# Side-chain changes in a minibinder against holin

The target was holin from Pseudomonas putida.

Target sequence: MGLAMAINSRLNELSTTADWLQSAIFLILGLALITKAFTPKKKDNSMPAQWTDHQLAAFEAAMETIGNMIALKARDIHNERSKDEPNQALIDQLRAEQAELVVERSRLRIDDNLAVAHAIERYGPIVKASV

Starting binder sequence: GPEDVLDDPERRPRLARELLEQLAADPSLDDGVVEAARRELPGYPKAEQAIRVKHKLKDAIYINIEPDDPRVEELYRAIDRVVEAIEAA

Modelled complex:
């Protein structure tokens, strides 16, 4: 609550008297900035997407597989931080690898069948081995 | 400025937690999240918008919240709620 109040106080200059932290627009923007990744914008002009159910399912599988890699990095970071003498260089490297995974997933496109399949092939075995 | 706080590696995790807890506590935020998804992901079908928002929110948990935090399940339930709202709208 203290940090939220401090942030809210500074951001009230930019919005109405409604609680800035309760604005869904600020929630999404804040979370996007916190993850340091934005989903690429698509120009919306009335052009319909022509995707198969198979493409959508494969895209969701790739997004989930990369998400599991991000979670594994978070676990590894947590375990290292919990040690009596944590190796900060290793933590920094794991955070950088995690950030690269976030960027890779943000660039993934549903109609890029090769990139979608590649992500599943590259990361699927790693995730499976860690279970 | 707000950008300075968001670049701070100590303050950013606390802000992320507070934002996620507000989302979990207040379902009235869902309509605004749907509107933001439409605005930030123009031209994407609802199903892809839902997938992208889901994983961005899960990333915020993975990156900023300790894995053994007792509130994590509540946050995942809030993500499920938001995903359903995006797909339904």
């Amino acid at each position: 609550m203290g940090l939220a109040m401090a942030i809210n106080s500074r951001l009230n200059e930019l919005s109405t008297t409604a609680d800035w932290l309760q604005s869904a627009i600020f929630l999404i923007l804040g979370l996007a900035l916190i993850t340091k990744a934005f989903t690429p914008k698509k120009k919306d002009n009335s052009m319909p997407a022509q995707w198969t159910d198979h493409q959508l399912a494969a895209f969701e599988a790739a997004m989930e597989t990369i998400g599991n890699m991000i979670a594994l990095k978070a676990r590894d970071i947590h375990n290292e931080r919990s040690k009596d003498e944590p190796n900060q260089a290793l933590i920094d490297q794991l955070r950088a690898e995690q950030a690269e995974l976030v960027v890779e997933r943000s660039r993934l496109r549903i109609d890029d069948n090769l990139a979608v399949a590649h992500a599943i092939e590259r990361y699927g075995p790693i995730v499976k081995a860690s279970v | 400025g707000p950008e300075d706080v968001l670049d701070d590696p100590e303050r950013r995790p606390r802000l992320a937690r507070e934002l996620l807890e507000q989302l979990a506590a207040d379902p009235s935020l869902d309509d605004g999240v749907v509107e933001a998804a439409r605005r930030e992901l123009p031209g994407y079908p609802k199903a892809e918008q839902a997938i992208r928002v889901k994983h961005k929110l899960k990333d915020a948990i993975y990156i900023n919240i300790e894995p053994d935090d007792p509130r994590v399940e509540e946050l995942y339930r809030a993500i499920d709620r938001v995903v359903e709202a995006i797909e339904a709208a």

All structures and binding outcomes described here were computed, and none was measured experimentally.

## Round 1: tyrosine in place of Leu23, glutamate in place of Lys56 and Asp59, asparagine in place of Glu66

In the starting binder, the first reference for comparison, Lys56 hydrogen-bonded to the backbone of target Ala37, while Asp59 and Glu66 formed salt bridges with target Arg105 and Arg81. Leu23 had no steady partner. The changes appeared strongly detrimental to predicted binding. No reliable complex emerged, possibly because both pairings with arginine were disturbed.

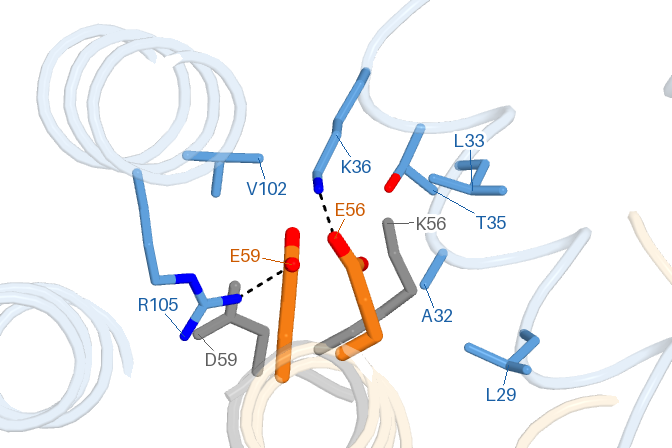
Glutamate in place of binder Lys56 and Asp59 (old side chains gray, new orange), with target Lys36 and Arg105 (blue). Here and below, any dashes link polar atoms that lie close in one sampled model; the text follows the consensus of the predictions, so the two can differ.

## Round 2: valine in place of Glu18, methionine in place of Leu23, proline in place of Leu41, leucine in place of Lys58

Binder Leu41 rested against target Thr39, and binder Lys58 paired with target Glu64; the other two made no lasting contact. Modelling suggested that the variant might well bind far less tightly than the reference. Its placement was uncertain. Leucine cannot form a salt bridge, and proline may have distorted helix 3.

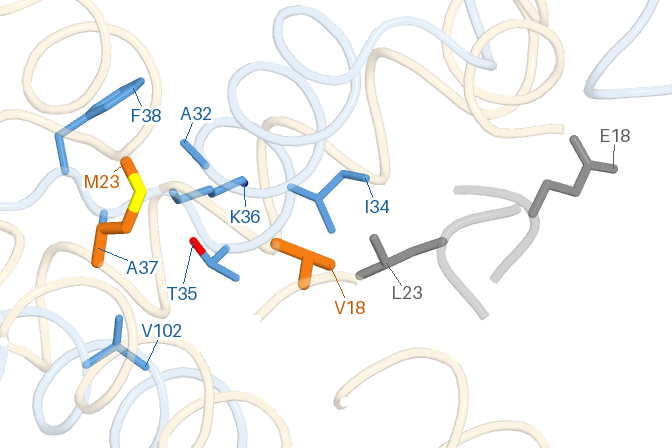
Valine and methionine in place of binder Glu18 and Leu23, overlaid on the reference pose, with target Ile34 and Phe38.

## Round 3: arginine in place of Pro2, isoleucine in place of Pro42 and Arg52

Of these binder residues, only Arg52 engaged the target, hydrogen-bonding to its Leu108 backbone. In simulations, the variant was predicted to bind much less favorably than the reference. It found no dependable pose, perhaps because an isoleucine side chain cannot donate that bond.

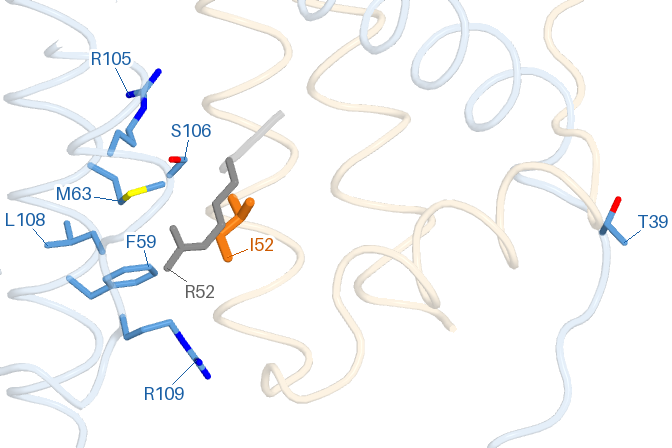
Isoleucine in place of binder Arg52, with target Arg105, Ser106 and Leu108.

## Round 4: tryptophan in place of Glu18 and Glu40, aspartate in place of Glu48, phenylalanine in place of Lys56

Binder Glu48 lay against target Phe59 and Ile110, and binder Lys56 bonded to target Ala37; the other glutamates lacked steady partners. Carrying these changes, the binder was predicted to bind far worse than the reference.

The new rings reached nonpolar target residues, including Leu21, Phe26 and Ile28. However, the pose shifted, binder His55 lost its backbone hydrogen bond with target Arg105, and binder Tyr62 left target Ile70. The added packing may have come at the expense of helix 4's fit.

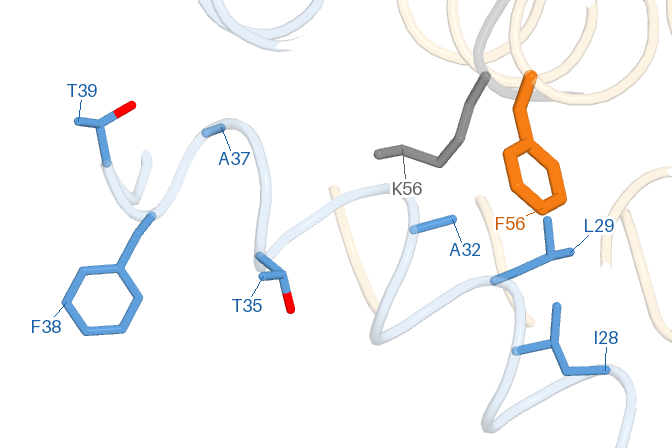
Phenylalanine in place of binder Lys56, with target Ile28, Leu29 and Ala32.

## Round 5: methionine in place of Leu15, phenylalanine in place of Leu19, valine in place of Leu23, aspartate in place of Glu66

Binder Leu19 touched target Gly30, and binder Glu66 held target His78 and Arg81; the other leucines had no regular contacts. The changes appeared highly unfavorable for computed binding. In a shifted pose, binder Phe19 met target Ile25 and Ile28, but binder Asp66 held neither former partner, plausibly because aspartate is shorter.

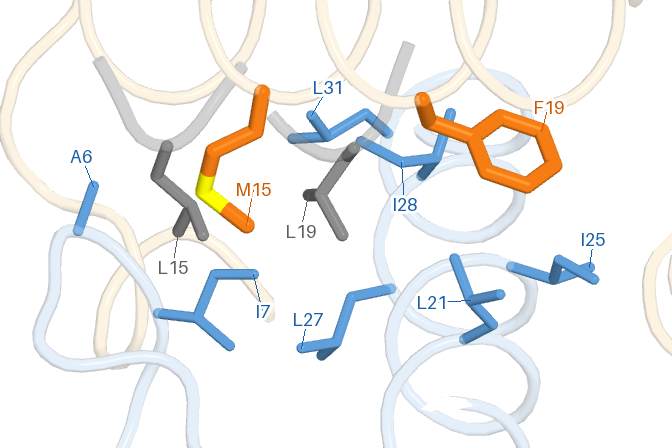
Phenylalanine and methionine in place of binder Leu19 and Leu15, with target Ile25, Leu27 and Ile28.

## Round 6: leucine in place of Asp30 and Glu87, alanine in place of Glu35

None of these acidic binder residues contacted the target consistently. By prediction, the variant might well bind much more weakly than the reference. Binder Ala35 grazed target Leu21, and neither leucine found a partner. The contacts did not explain the decline.

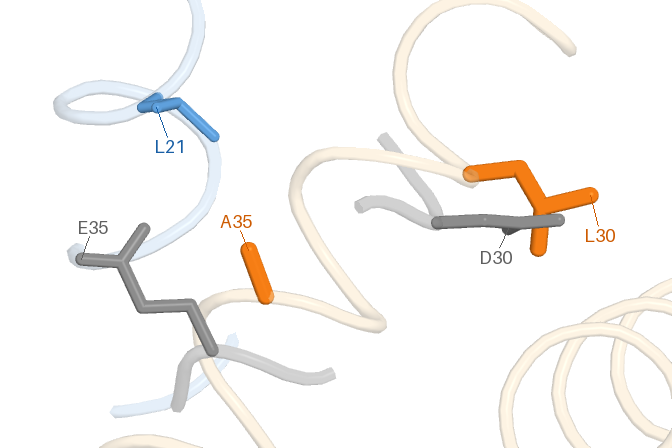
Alanine and leucine in place of binder Glu35 and Asp30, with target Leu21.

## Round 7: threonine in place of Leu15, glycine in place of Glu40, aspartate in place of Glu48, tryptophan in place of Ala60

Among these binder residues, Glu48 contacted target Phe59 and Ile110, and Ala60 brushed target Thr35. The simulated variant was expected to bind far less favorably than the reference. No clear pose resulted; tryptophan may have crowded its surroundings, or glycine loosened helix 3.

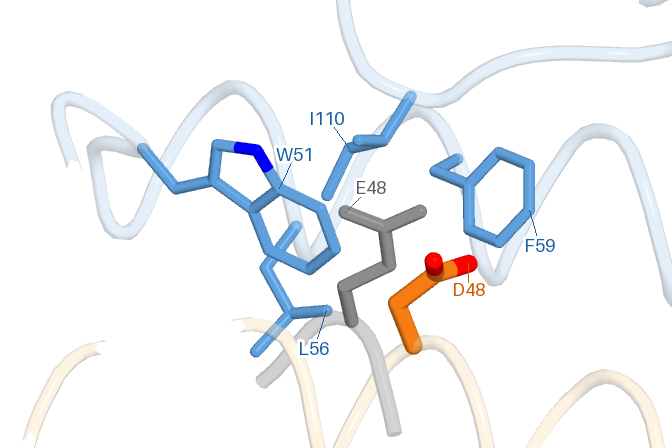
Aspartate in place of binder Glu48, with target Trp51, Phe59 and Ile110.

## Round 8: proline in place of Val33, glutamine in place of Glu40, leucine in place of Glu87

These binder positions had no persistent target contacts. With the changes, the binder was expected to bind much worse than the reference. It could not be placed reliably, conceivably because proline disrupted the backbone hydrogen bonding of helix 3.

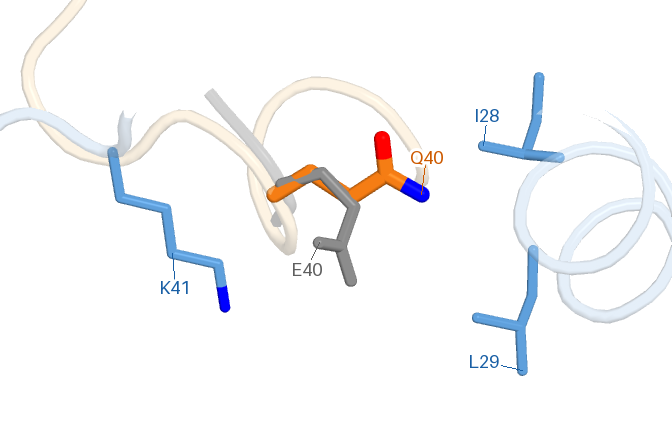
Glutamine in place of binder Glu40, overlaid on the reference pose, with target Ile28, Leu29 and Lys41.

## Round 9: alanine in place of Pro2 and Glu48, glutamate in place of Leu20, tyrosine in place of Glu66

Only the two binder glutamates had steady partners: target Phe59 and Ile110 for Glu48, and target His78 and Arg81 for Glu66. The changes appeared very damaging to predicted binding. The complex was unresolved. Neutral tyrosine cannot keep the salt bridge, and a charge replacing leucine may have destabilized the fold.

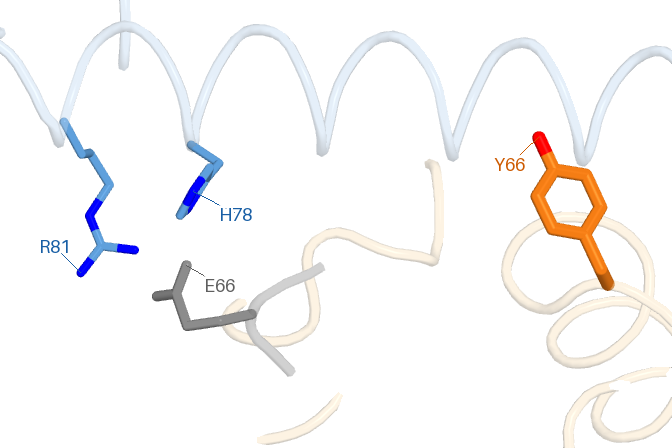
Tyrosine in place of binder Glu66, overlaid on the reference pose, with target His78 and Arg81.

## Round 10: alanine in place of Arg14, aspartate in place of Ala36, glutamine in place of Glu48 and Glu66

Binder Ala36 sat against target Ile28, the glutamates had the partners just described, and binder Arg14 had none. Calculations indicated that the variant might well bind far less tightly than the reference. No trustworthy pose emerged. Possible causes were a charge beside nonpolar target Ile28 and removal of the charge facing target Arg81.

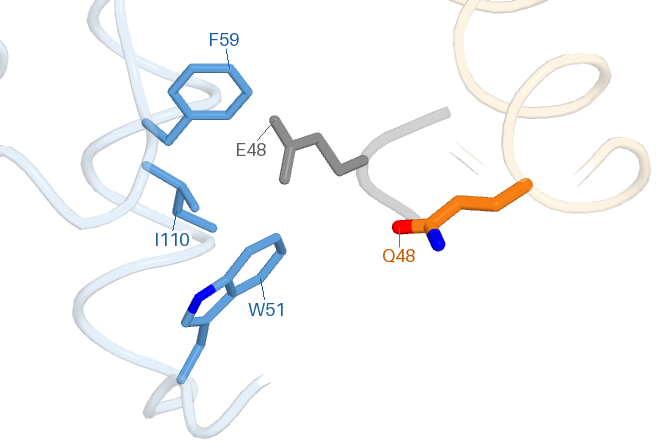
Glutamine in place of binder Glu48, overlaid on the reference pose, with target Trp51, Phe59 and Ile110.

## Round 11: isoleucine in place of Leu29, tyrosine in place of Leu41, alanine in place of Pro42, phenylalanine in place of Tyr44

Binder Leu29 skimmed target Gln22 and Leu27. Binder Leu41 and Tyr44 leaned on target Thr39, while the proline had no steady contact. In simulations, the variant was predicted to bind more favorably than the reference, and it became the new reference.

The pose shifted, bringing binder Ile29 against target Trp20 and binder Ala36 against target Ile25, while the new aromatic residues touched the target only lightly. The added nonpolar packing may have helped, although no change was tested alone.

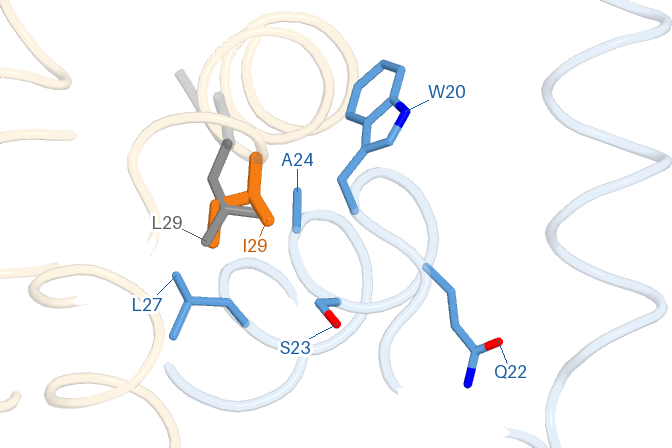
Isoleucine in place of binder Leu29, with target Trp20, Gln22 and Leu27.

## Round 12: methionine in place of Ser28 and Lys56, isoleucine in place of Val33

Binder Ser28 now grazed target Trp20, while binder Val33 and Lys56 lay against target Ile28 and Ala32. Carrying the changes, the binder was predicted to bind far worse than the reference. Binder Met56 reached target Leu31, but packing against target Ile25 was lost and binder Ile33 only brushed target Ile28. Added bulk may have caused the accompanying shift in pose.

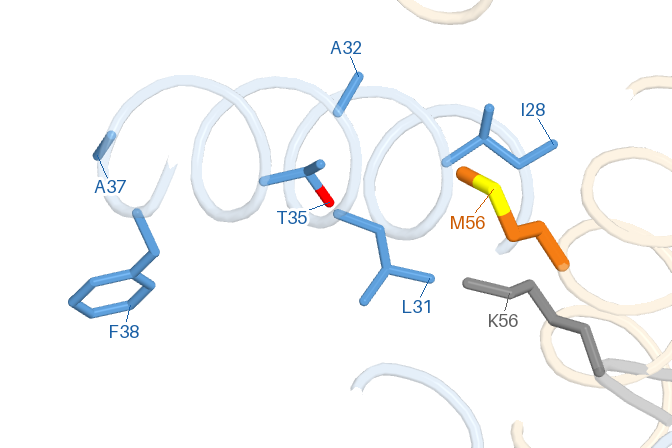
Methionine in place of binder Lys56, with target Leu31 and Ala32.

## Round 13: glutamine in place of Asp31, leucine in place of Tyr41, glutamate in place of Ala47

Binder Tyr41 and Ala47 lightly touched target Thr39 and Leu56; the aspartate had no regular partner. The changes appeared strongly detrimental to modelled binding. No convincing complex formed, and the light original contacts did not explain why.

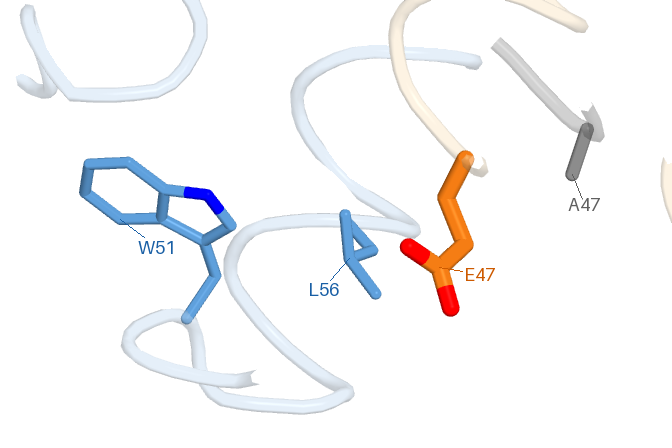
Glutamate in place of binder Ala47, with target Trp51 and Leu56.

## Round 14: methionine in place of Ala37, asparagine in place of Ala47, serine in place of Arg71

Of these binder residues, only Ala47 reached the target, just touching its Leu56. Predictions suggested that the variant might well bind more tightly than the reference, and all three changes were carried into the new reference.

Binder Asn47 fitted against target Gln50 and Leu56, while the other two remained without steady partners. As the pose shifted, binder Asp7 gained a salt bridge with target Lys36 and binder Glu40 a hydrogen bond to target Thr39. Together, these gains may have outweighed the departure of binder Glu48 from target Phe59 and Ile110.

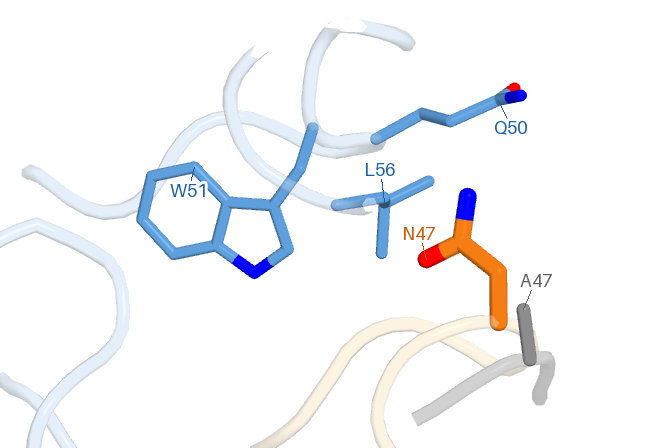
Asparagine in place of binder Ala47, with target Gln50, Trp51 and Leu56.

## Round 15: aspartate in place of Glu18, alanine in place of Gly32, histidine in place of Phe44, phenylalanine in place of Glu48

Binder Phe44 now rested on target Pro40 and Met47, and binder Glu48 hydrogen-bonded to target Trp51. Binder Gly32 grazed target Trp20, and binder Glu18 remained unpaired. The simulated variant was predicted to bind much less favorably than the reference. Its pose was uncertain, perhaps because phenylalanine cannot accept that bond and histidine suits nonpolar partners less well.

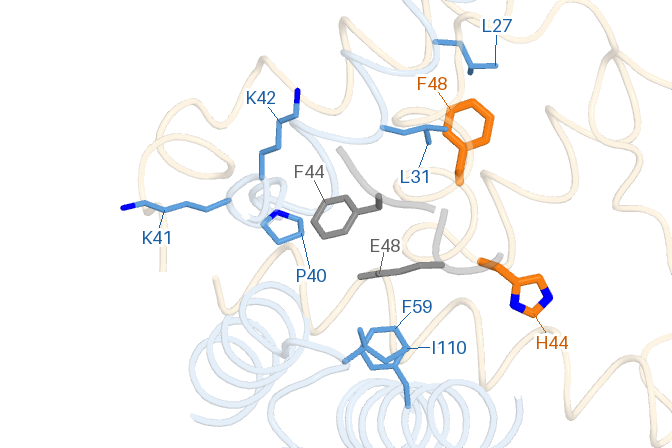
Histidine and phenylalanine in place of binder Phe44 and Glu48, overlaid on the reference pose, with target Pro40 and Phe59.

## Round 16: threonine in place of Glu18, lysine in place of Leu19, proline in place of Asn64

Binder Leu19 covered target Gly30, binder Asn64 brushed target Ile34, and the glutamate had no partner. With these changes, the binder was expected to bind far worse than the reference. It adopted a different pose, in which none of the new residues held the target. Charge at a nonpolar contact, or proline in helix 4, may have been responsible.

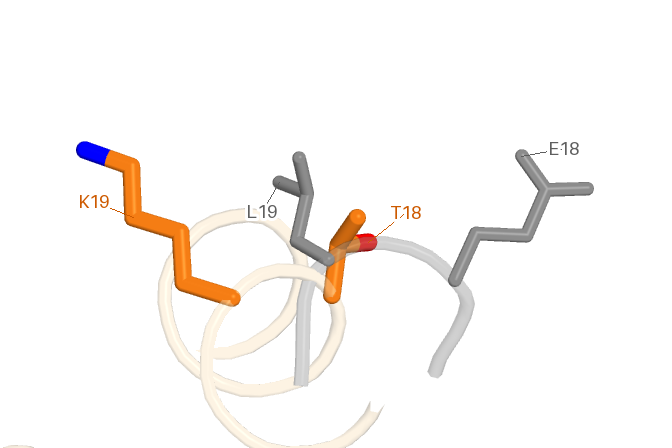
Lysine and threonine in place of binder Leu19 and Glu18, with the old binder overlaid on the new pose and no target residue near enough to draw.

## Round 17: tyrosine in place of Leu15, glutamine in place of Asp30 and Tyr62, arginine in place of Glu66

Binder Tyr62 spanned target Gly67, Ile70 and Ala71, and binder Glu66 held target His78 and Arg81; the others lacked steady contacts. The changes appeared detrimental to predicted binding. Binder Gln62 retained only target Ala71, and binder Arg66 merely lay against target His78. Losing the broad ring and the salt bridge probably contributed.

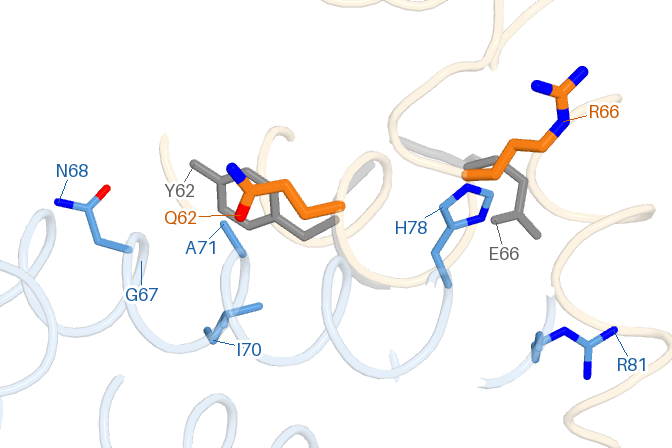
Glutamine and arginine in place of binder Tyr62 and Glu66, with target Ile70, Ala71, His78 and Arg81.

## The final design and what the predictions favored

The best design overall was the round 14 variant, which also carried the round 11 changes.

Final binder sequence: GPEDVLDDPERRPRLARELLEQLAADPSIDDGVVEAMRREYAGFPKNEQAIRVKHKLKDAIYINIEPDDPSVEELYRAIDRVVEAIEAA

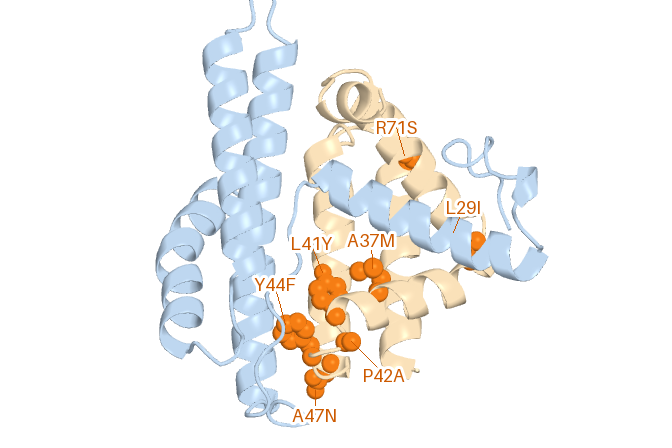
The final complex, with the target pale blue, the binder pale orange and side chains differing from the start as orange spheres.

The predictions favored an interface built around binder helix 4. Nonpolar Ile51 lay against target Phe59 and Met63, and aromatic Tyr62 covered target Gly67, Ile70 and Ala71. Binder Arg52 and His55 hydrogen-bonded to target Leu108 and Arg105. Complementary charges joined binder Lys54, Lys58, Asp59 and Glu66 to target Glu60, Glu64, Arg105 and Arg81, respectively.

Elsewhere, the favored binder placed nonpolar Leu6, Ala16 and Leu19 along target residues 30 to 34, and Phe44 against target Pro40 and Met47. Polar binder Asp7, Glu40, Asn47 and Glu48 met target Lys36, Thr39, Gln50 and Trp51, respectively.

Because changes always came in groups, individual preferences remained inferences. The predictions argued against replacing binder Glu48, Tyr62 or Glu66, introducing proline into helices, charging nonpolar contacts, or adding bulky side chains that gained packing at the cost of helix 4's contacts.